A tryptophan lies on one of this target's strands, its broad ring able both to support a neighbouring side chain and to donate a hydrogen bond. The target is a carboxypeptidase regulatory-like domain-containing protein from Mangrovimonas sp., and its partner is a 70-residue minibinder. All structures and outcomes here come from computation, not from experiment.

Target sequence: MRKVVLVICLMVVSCKIDTQDVVLSGYIYDSESEKPIPNATLKIENWYYGNSPDESYTGYGLYDLTTDERGFYSVNLDTSAMINIWVIKEGYQKEFKSEKRPIKNEKINVYLKRVN

Starting binder: DESVLFGKIQNELEIDKDKYTDDEIIDKVKDFIDENFDDIDSDDVKFFKMDGDLRLKYDDDGPSVPVVLQ

Computed backbone of the complex, before any changes:
């Protein structure tokens, strides 16, 4: 009885599960002016467990996006456990963000510093 | 938390991949980790090649990032 309860508790505590149907979105800004940056490139690695029998990440999806004139981006991720984002714009330092256990409406804004 | 490790490396470490061999890049990254993290043993970080790119990860079953973004 105790071992069965412990196994159940361990499975709940060690939830290596993906969040389904994640909408990832956000705005990219100039860190000095705080104005939005259009046409910034986002390279996204979306890591997920899937049905991994050994609780390891089974794979990742690659996404290349650009911000619109408002500095906005959005992408739908069917399943996600960790999101890695690189933001690239000529004249700015590259910026990296990482988010574990994303929520269904995940918002990640990024401020880029000018190269000077 | 590997998010912090990845973030520090990706945002603060600059390596010209064309100037150095993979082994030299690995040594530079390990030195950076030793200089910037008190609680991470750089020998516990794993380096490997995937699709021609050198990547690093912390846990064998965890996510990875490229050492130098293409």
């Amino acid at each position: 009885m105790r071992k069965v309860v412990l196994v159940i508790c361990l499975m709940v505590v060690s939830c290596k599960i993906d969040t389904q149907d994640v909408v990832l979105s956000g705005y990219i800004y100039d860190s000095e002016s705080e104005k939005p940056i259009p046409n910034a490139t986002l390279k996204i690695e979306n890591w997920y467990y899937g049905n991994s029998p050994d609780e390891s990440y089974t794979g990742y999806g690659l996404y290349d996006l650009t911000t619109d004139e408002r500095g906005f981006y959005s992408v739908n991720l069917d399943t996600s456990a960790m999101i890695n984002i690189w933001v690239i714009k000529e004249g700015y330092q590259k910026e990296f963000k990482s988010e574990k256990r994303p929520i269904k409406n995940e918002k990640i804004n990024v401020y880029l510093k000018r190269v000077n | 938390d590997e998010s912090v490790l990845f973030g520090k490396i990706q945002n603060e470490l600059e390596i010209d991949k064309d100037k150095y061999t993979d082994d030299e890049i690995i040594d530079k990254v390990k030195d950076f980790i030793d200089e910037n993290f008190d609680d991470i043993d750089s020998d516990d970080v794993k380096f490997f090649k995937m699709d021609g790119d050198l990547r690093l990860k912390y846990d064998d079953d965890g996510p990875s990032v490229p050492v130098v973004l293409q």

The tryptophan is the target's Trp86. Together with the target's Phe96, it meets the binder's first helix and the loop at the end of its chain. Each design mutates the running best, initially the starting binder, and is compared with it.

## Design 1: Helix start and tail

E2L/S3Y/Q70F is predicted to diminish binding sharply. Leucine cannot keep the salt bridge from the binder's Glu2 to the target's Lys100, while aromatic rings replace Ser3, which only grazes the target, and Gln70, which has no lasting contact. The model finds no reliable placement.

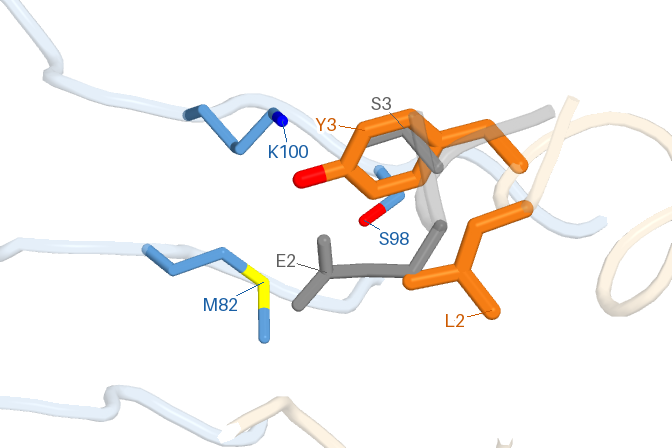
S3Y and E2L near the target's Met82, Ser98 and Lys100, with old side chains gray, new ones orange and target residues blue. The close-ups each come from a single predicted structure, whose polar contacts are dashed; the description keeps to bonds found in a majority of the models.

## Design 2: Two branched side chains

N11I/L69V scores far below the running best, and its position is uncertain. The binder's Asn11 rests on the target's Phe96 and hydrogen-bonds to its backbone, a bond isoleucine's side chain cannot make. Valine also shortens the binder's Leu69, which lies against the target's Trp86, Ile88 and Lys94.

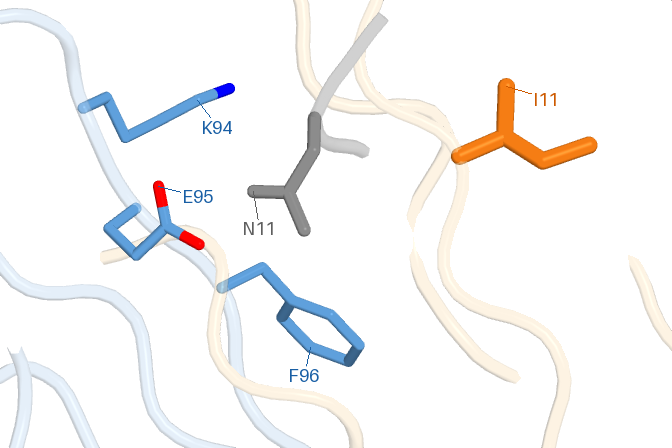
N11I laid onto the earlier pose, beside the target's Lys94, Glu95 and Phe96.

## Design 3: Helix and loop

S3T/N11A/P63I is much less likely to bind, by the model, which cannot settle on a pose. The binder loses Asn11's amide and the rigid ring of Pro63, which nestles against the target's Trp47, Tyr57 and Met82. Either loss could matter.

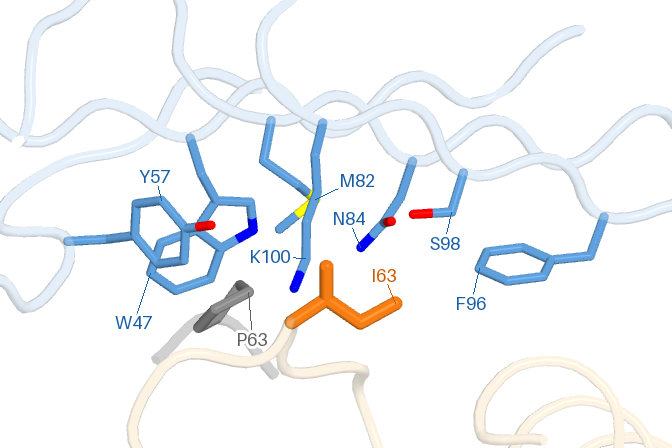
P63I among the target's Trp47, Tyr57, Met82 and Phe96.

## Design 4: A shift in charge

N11R/D61N is a poorer predicted binder, with no dependable pose. Arginine is much longer than the binder's Asn11 and may overshoot the target's backbone. Neutralising the binder's Asp61 also rules out its salt bridge to the target's Lys16.

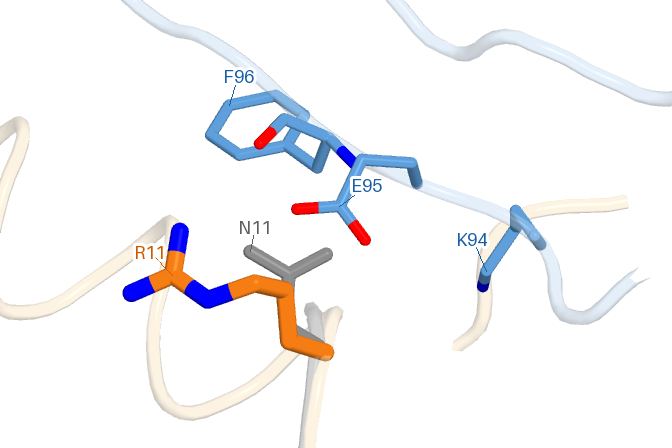
N11R laid onto the earlier pose, near the target's Lys94, Glu95 and Phe96.

## Design 5: A greasier helix

Q10F/N11L is expected to hurt badly, and the docking becomes unclear. The binder's Gln10 touches the target's Trp86 and Phe96 and hydrogen-bonds to the tryptophan. Hydrophobic replacements might seem natural beside these rings, but neither can form the side-chain hydrogen bonds available to Gln10 and Asn11.

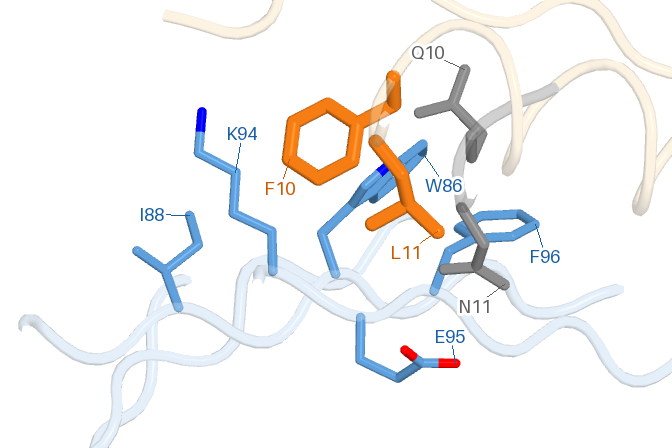
Q10F and N11L facing the target's Trp86, Lys94 and Phe96.

## Design 6: Threonine and lysine

Q10T/R55K scores well below the running best and yields no trustworthy complex. Threonine lacks the reach of the binder's Gln10 toward the target's Trp86. Lysine keeps the charge of the binder's Arg55, but may not reproduce its salt bridge with the target's Glu45.

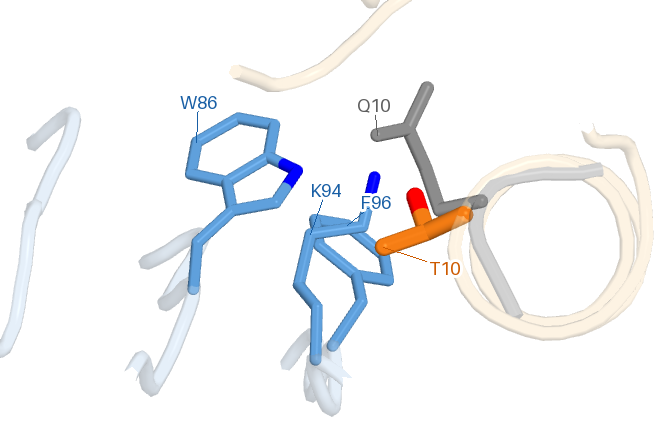
Q10T laid onto the earlier pose, by the target's Trp86, Lys94 and Phe96.

## Design 7: Two hydroxyls and an acid

F6Y/Q10S/Q70D is predicted to boost binding, and all three mutations carry forward. The pose shifts. The binder's Tyr6 keeps Phe6's contact with the target's Phe96 but leaves Met82. Ser10 gives up the target's Trp86 and Phe96 for a backbone hydrogen bond to Lys94, and Asp70 just brushes the target's Lys43.

The binder's Asn11 moves its hydrogen bond from the target's Phe96 backbone to that of Lys94, and the binder's Met50 picks up the target's Trp47. The gain may reflect this new seating as a whole.

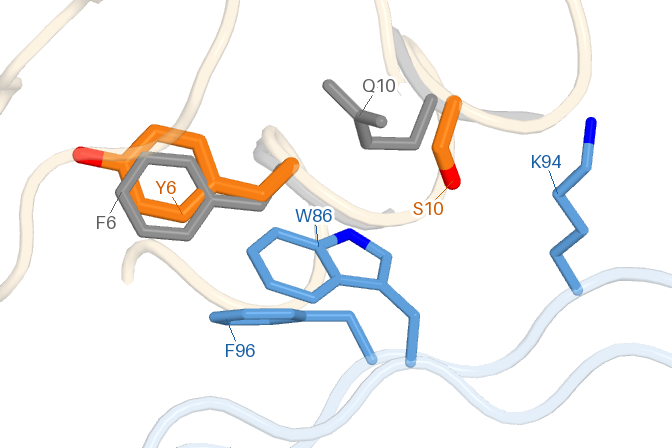
Q10S and F6Y by the target's Trp86, Lys94 and Phe96, with the old binder laid onto the new pose.

## Design 8: Serine and valine

G7S/D53V is far more likely to bind, by the model, and becomes the running best. Where the binder's Gly7 hardly meets the target's Phe96, serine hydrogen-bonds to that residue's backbone. The binder's Tyr6 and Ser10 now lean on the target's Trp86, although Ser10 and Ser64 lose backbone hydrogen bonds to the target.

The new bond is a plausible cause. Binder position 53 has no stable target contact either way, but an indirect contribution cannot be excluded.

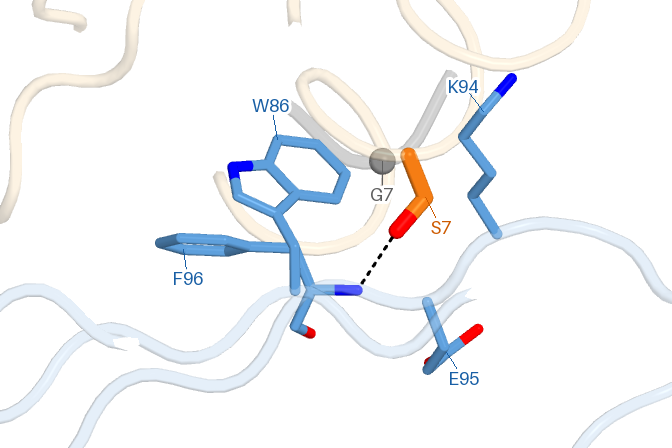
G7S beside the target's Trp86, Lys94, Glu95 and Phe96.

## Design 9: Strand and loop

R55Q/P63I is a much poorer predicted binder, with no clear pose. Glutamine removes the charge that pairs the binder's Arg55 with the target's Glu45. Isoleucine may loosen the loop where the binder's Pro63 now fits against the target's Met82, Phe96 and Ser98.

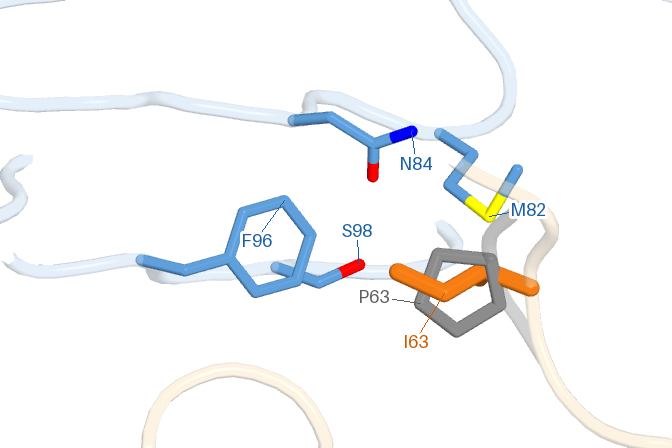
P63I laid onto the earlier pose, among the target's Met82, Asn84, Phe96 and Ser98.

## Design 10: Around the rings

N11K/V65S/P66F is expected to hurt severely, and the model cannot place it with confidence. Lysine replaces the binder's Asn11 at the target's Lys94 backbone. Serine removes the binder's hydrophobic Val65 from the target's Trp86 and Phe96, while phenylalanine adds bulk where Pro66 only skims the surface.

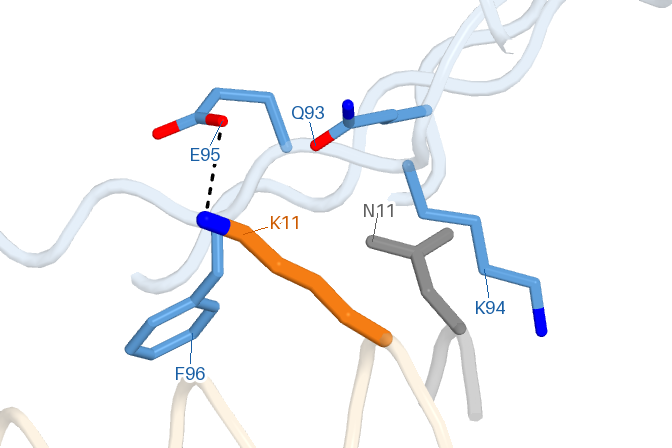
N11K near the target's Gln93, Lys94, Glu95 and Phe96.

## Design 11: Charges in the loop

P63E/L69R scores far below the running best, leaving the pose unresolved. The binder's Pro63 touches the target's Met82 and Phe96, and its Leu69 touches the target's Trp86. Charged groups are costly to shield from water, which may make them poor substitutes here.

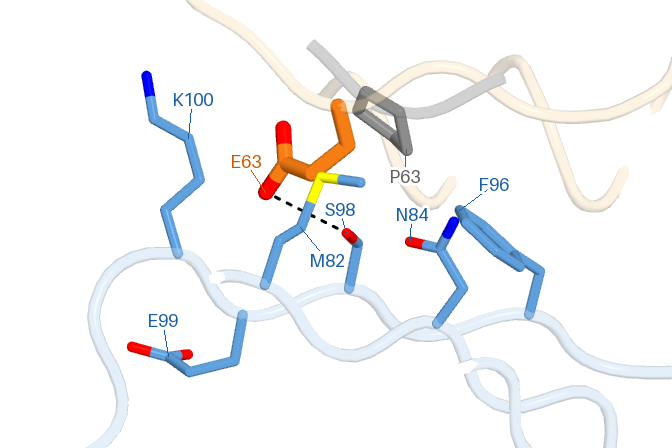
P63E near the target's Met82, Phe96, Ser98 and Lys100.

## Design 12: An acid on the helix

S10D is expected to help, and it joins the running best. The binder's Ser10 simply rests against the target's Trp86, whereas Asp10 hydrogen-bonds to it and regains the backbone hydrogen bond to Lys94. A carboxylate is a good acceptor for the ring's NH, which probably explains part of this single mutation's gain.

The binder's Ser64 also recovers its backbone hydrogen bond to the target's Asn84, and the binder's Pro66 settles onto Trp86 as Tyr6 leaves it.

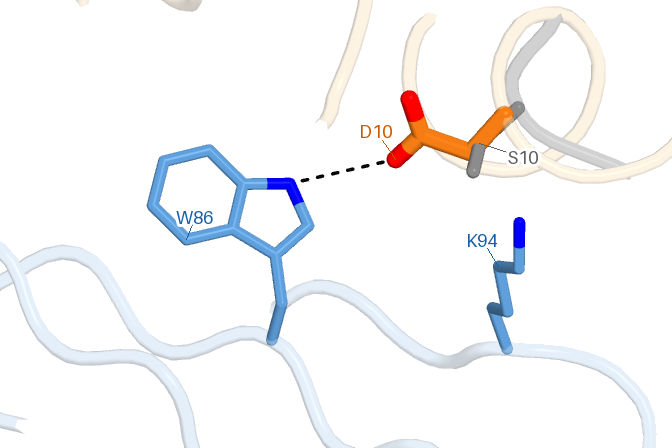
S10D beside the target's Trp86 and Lys94.

## Design 13: Helix and first strand

S7G/N11S/M50K is predicted to diminish binding greatly. The binder's Gly7 and Ser11 lose steady contact with the target, including the hydrogen bonds to the Phe96 and Lys94 backbones. Its Lys50 still lies on the target's Trp47 and Tyr60, as methionine does, so the helix is the likelier culprit.

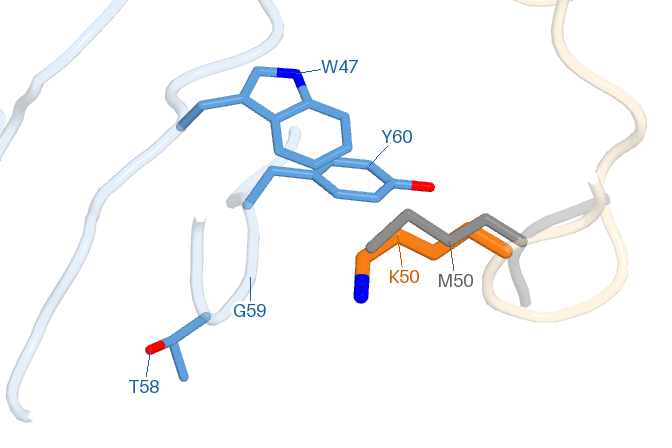
M50K against the target's Trp47 and Tyr60.

## Design 14: Larger side chains

S3N/P63F is much less likely to bind, by the model. Yet the binder's Asn3 sits more firmly on the target's Phe96 than serine does, and Phe63 adds the target's Asn84 to proline's partners. The contacts do not explain the drop, though losing proline's rigidity might.

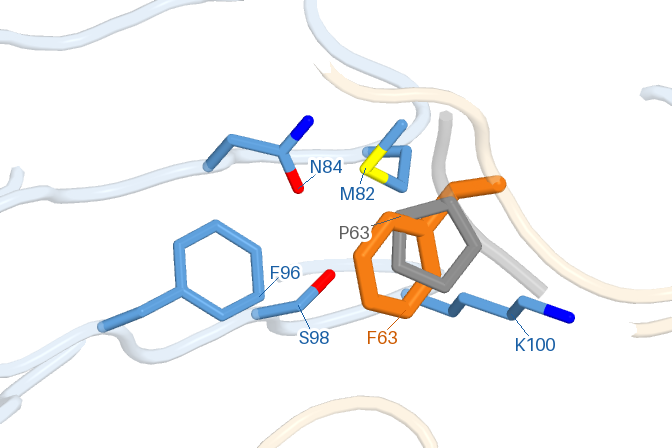
P63F among the target's Met82, Asn84, Phe96 and Ser98.

## Design 15: An acid and a base

N11D/P66K is a far poorer predicted binder, with no convincing placement. Aspartate matches the shape of the binder's Asn11, but its charged side chain cannot donate a hydrogen bond to the target's backbone. Lysine replaces the compact Pro66 ring that the binder holds against the target's Trp86.

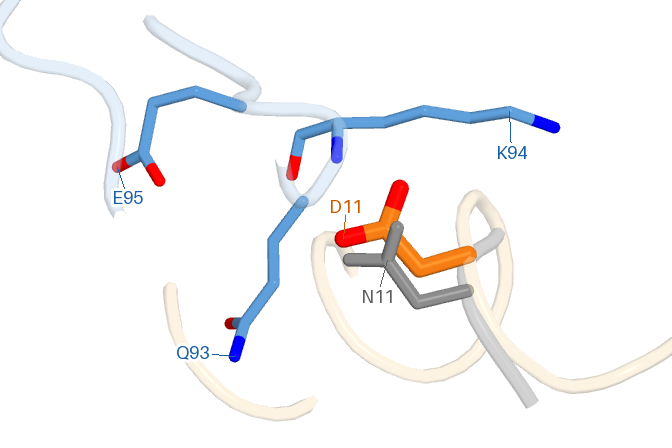
N11D laid onto the earlier pose, near the target's Gln93, Lys94 and Glu95.

## Design 16: Strand and tail

R55Q/P66A/L69F scores far below the running best, and its binding mode is uncertain. The binder loses the charge that engages the target's Glu45. Over the target's Trp86, the binder's Pro66 shrinks and its Leu69 grows, which may spoil the fit.

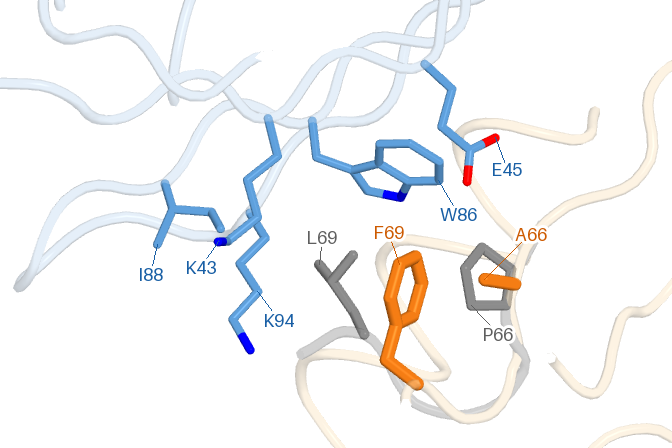
L69F and P66A laid onto the earlier pose, near the target's Glu45, Trp86 and Ile88.

## Design 17: Both ends of the chain

S3Y/N11P/D70Q is expected to hurt considerably, and no reliable pose emerges. Tyrosine enlarges the binder's marginal Ser3, and proline removes Asn11's amide and may bend the helix. Glutamine cannot keep the salt bridge that the binder's Asp70 now forms with the target's Lys43.

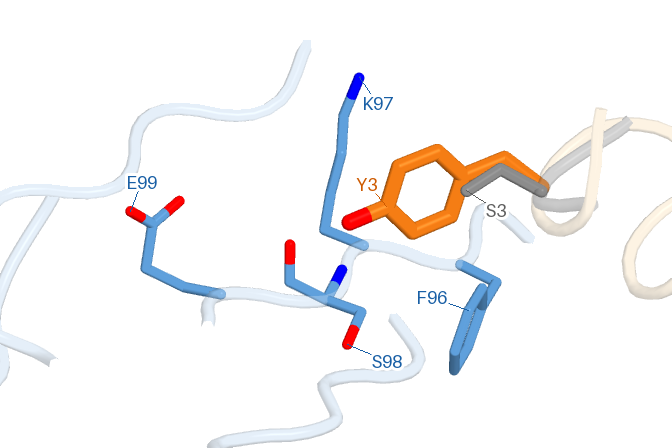
S3Y laid onto the earlier pose, near the target's Phe96, Lys97 and Ser98.

## Design 18: Lysine on the helix

N11K is predicted to diminish binding steeply. The binder's Asn11 fits against the target's Gln93 and Lys94 and hydrogen-bonds to the latter's backbone, while lysine merely grazes that stretch. The binder's Ser7 and Asp10 also lose their hydrogen bonds to the target's Phe96 and Trp86.

New links from the binder's Asp10 to the target's Lys94, and from its Asp51 to the target's Tyr60, do not compensate. Since the mutation acts alone, Asn11 appears to hold its neighbours in place.

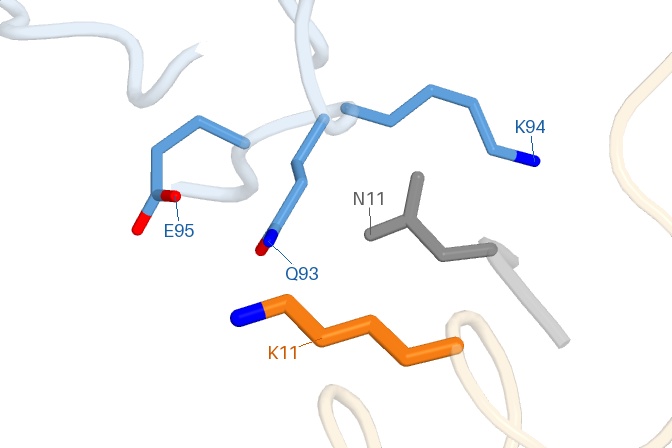
N11K beside the target's Gln93, Lys94 and Glu95.

## What the target wants

The best overall is design 12, which carries F6Y/G7S/Q10D/D53V/Q70D relative to the start. It is a far better predicted binder than the starting sequence, and its interface is modelled with confidence.

Final binder: DESVLYSKIDNELEIDKDKYTDDEIIDKVKDFIDENFDDIDSDDVKFFKMDGVLRLKYDDDGPSVPVVLD

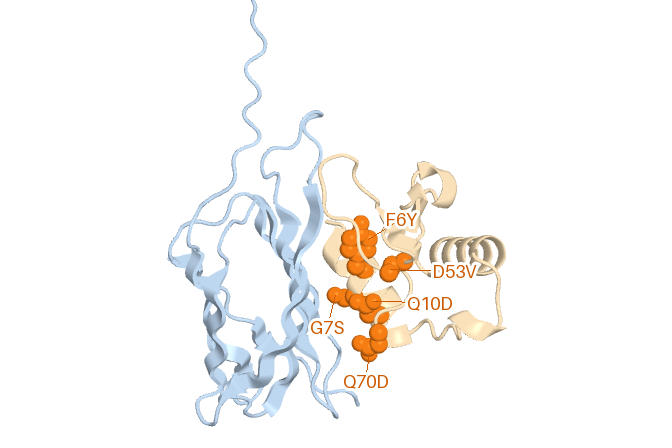
The final complex, with the target pale blue, the binder pale orange and side chains that differ from the start as orange spheres.

The predictions favor short polar side chains on the binder's helix: Ser7 for the target's Phe96 backbone, Asp10 for Trp86, and Asn11 for the Lys94 backbone. Single mutations support Asp10 over serine and Asn11 over lysine, and every design that replaces Asn11 scores lower. The other preferences rest on grouped mutations and modelled contacts.

Around that core, they favor hydrophobic cover. The binder's Tyr6, Pro63, Val65, Pro66 and Leu69 lie over the target's Met82, Trp86 and Phe96, and its Met50 meets the target's Trp47 and Tyr60. The binder's Arg55 and Asp70 supply opposite charges to the target's Glu45 and Lys43.

The predictions argue against trading the helix's hydrogen bonds for hydrophobic bulk, replacing the loop's prolines, putting charges in place of its hydrophobic contacts, or neutralising its salt-bridge partners.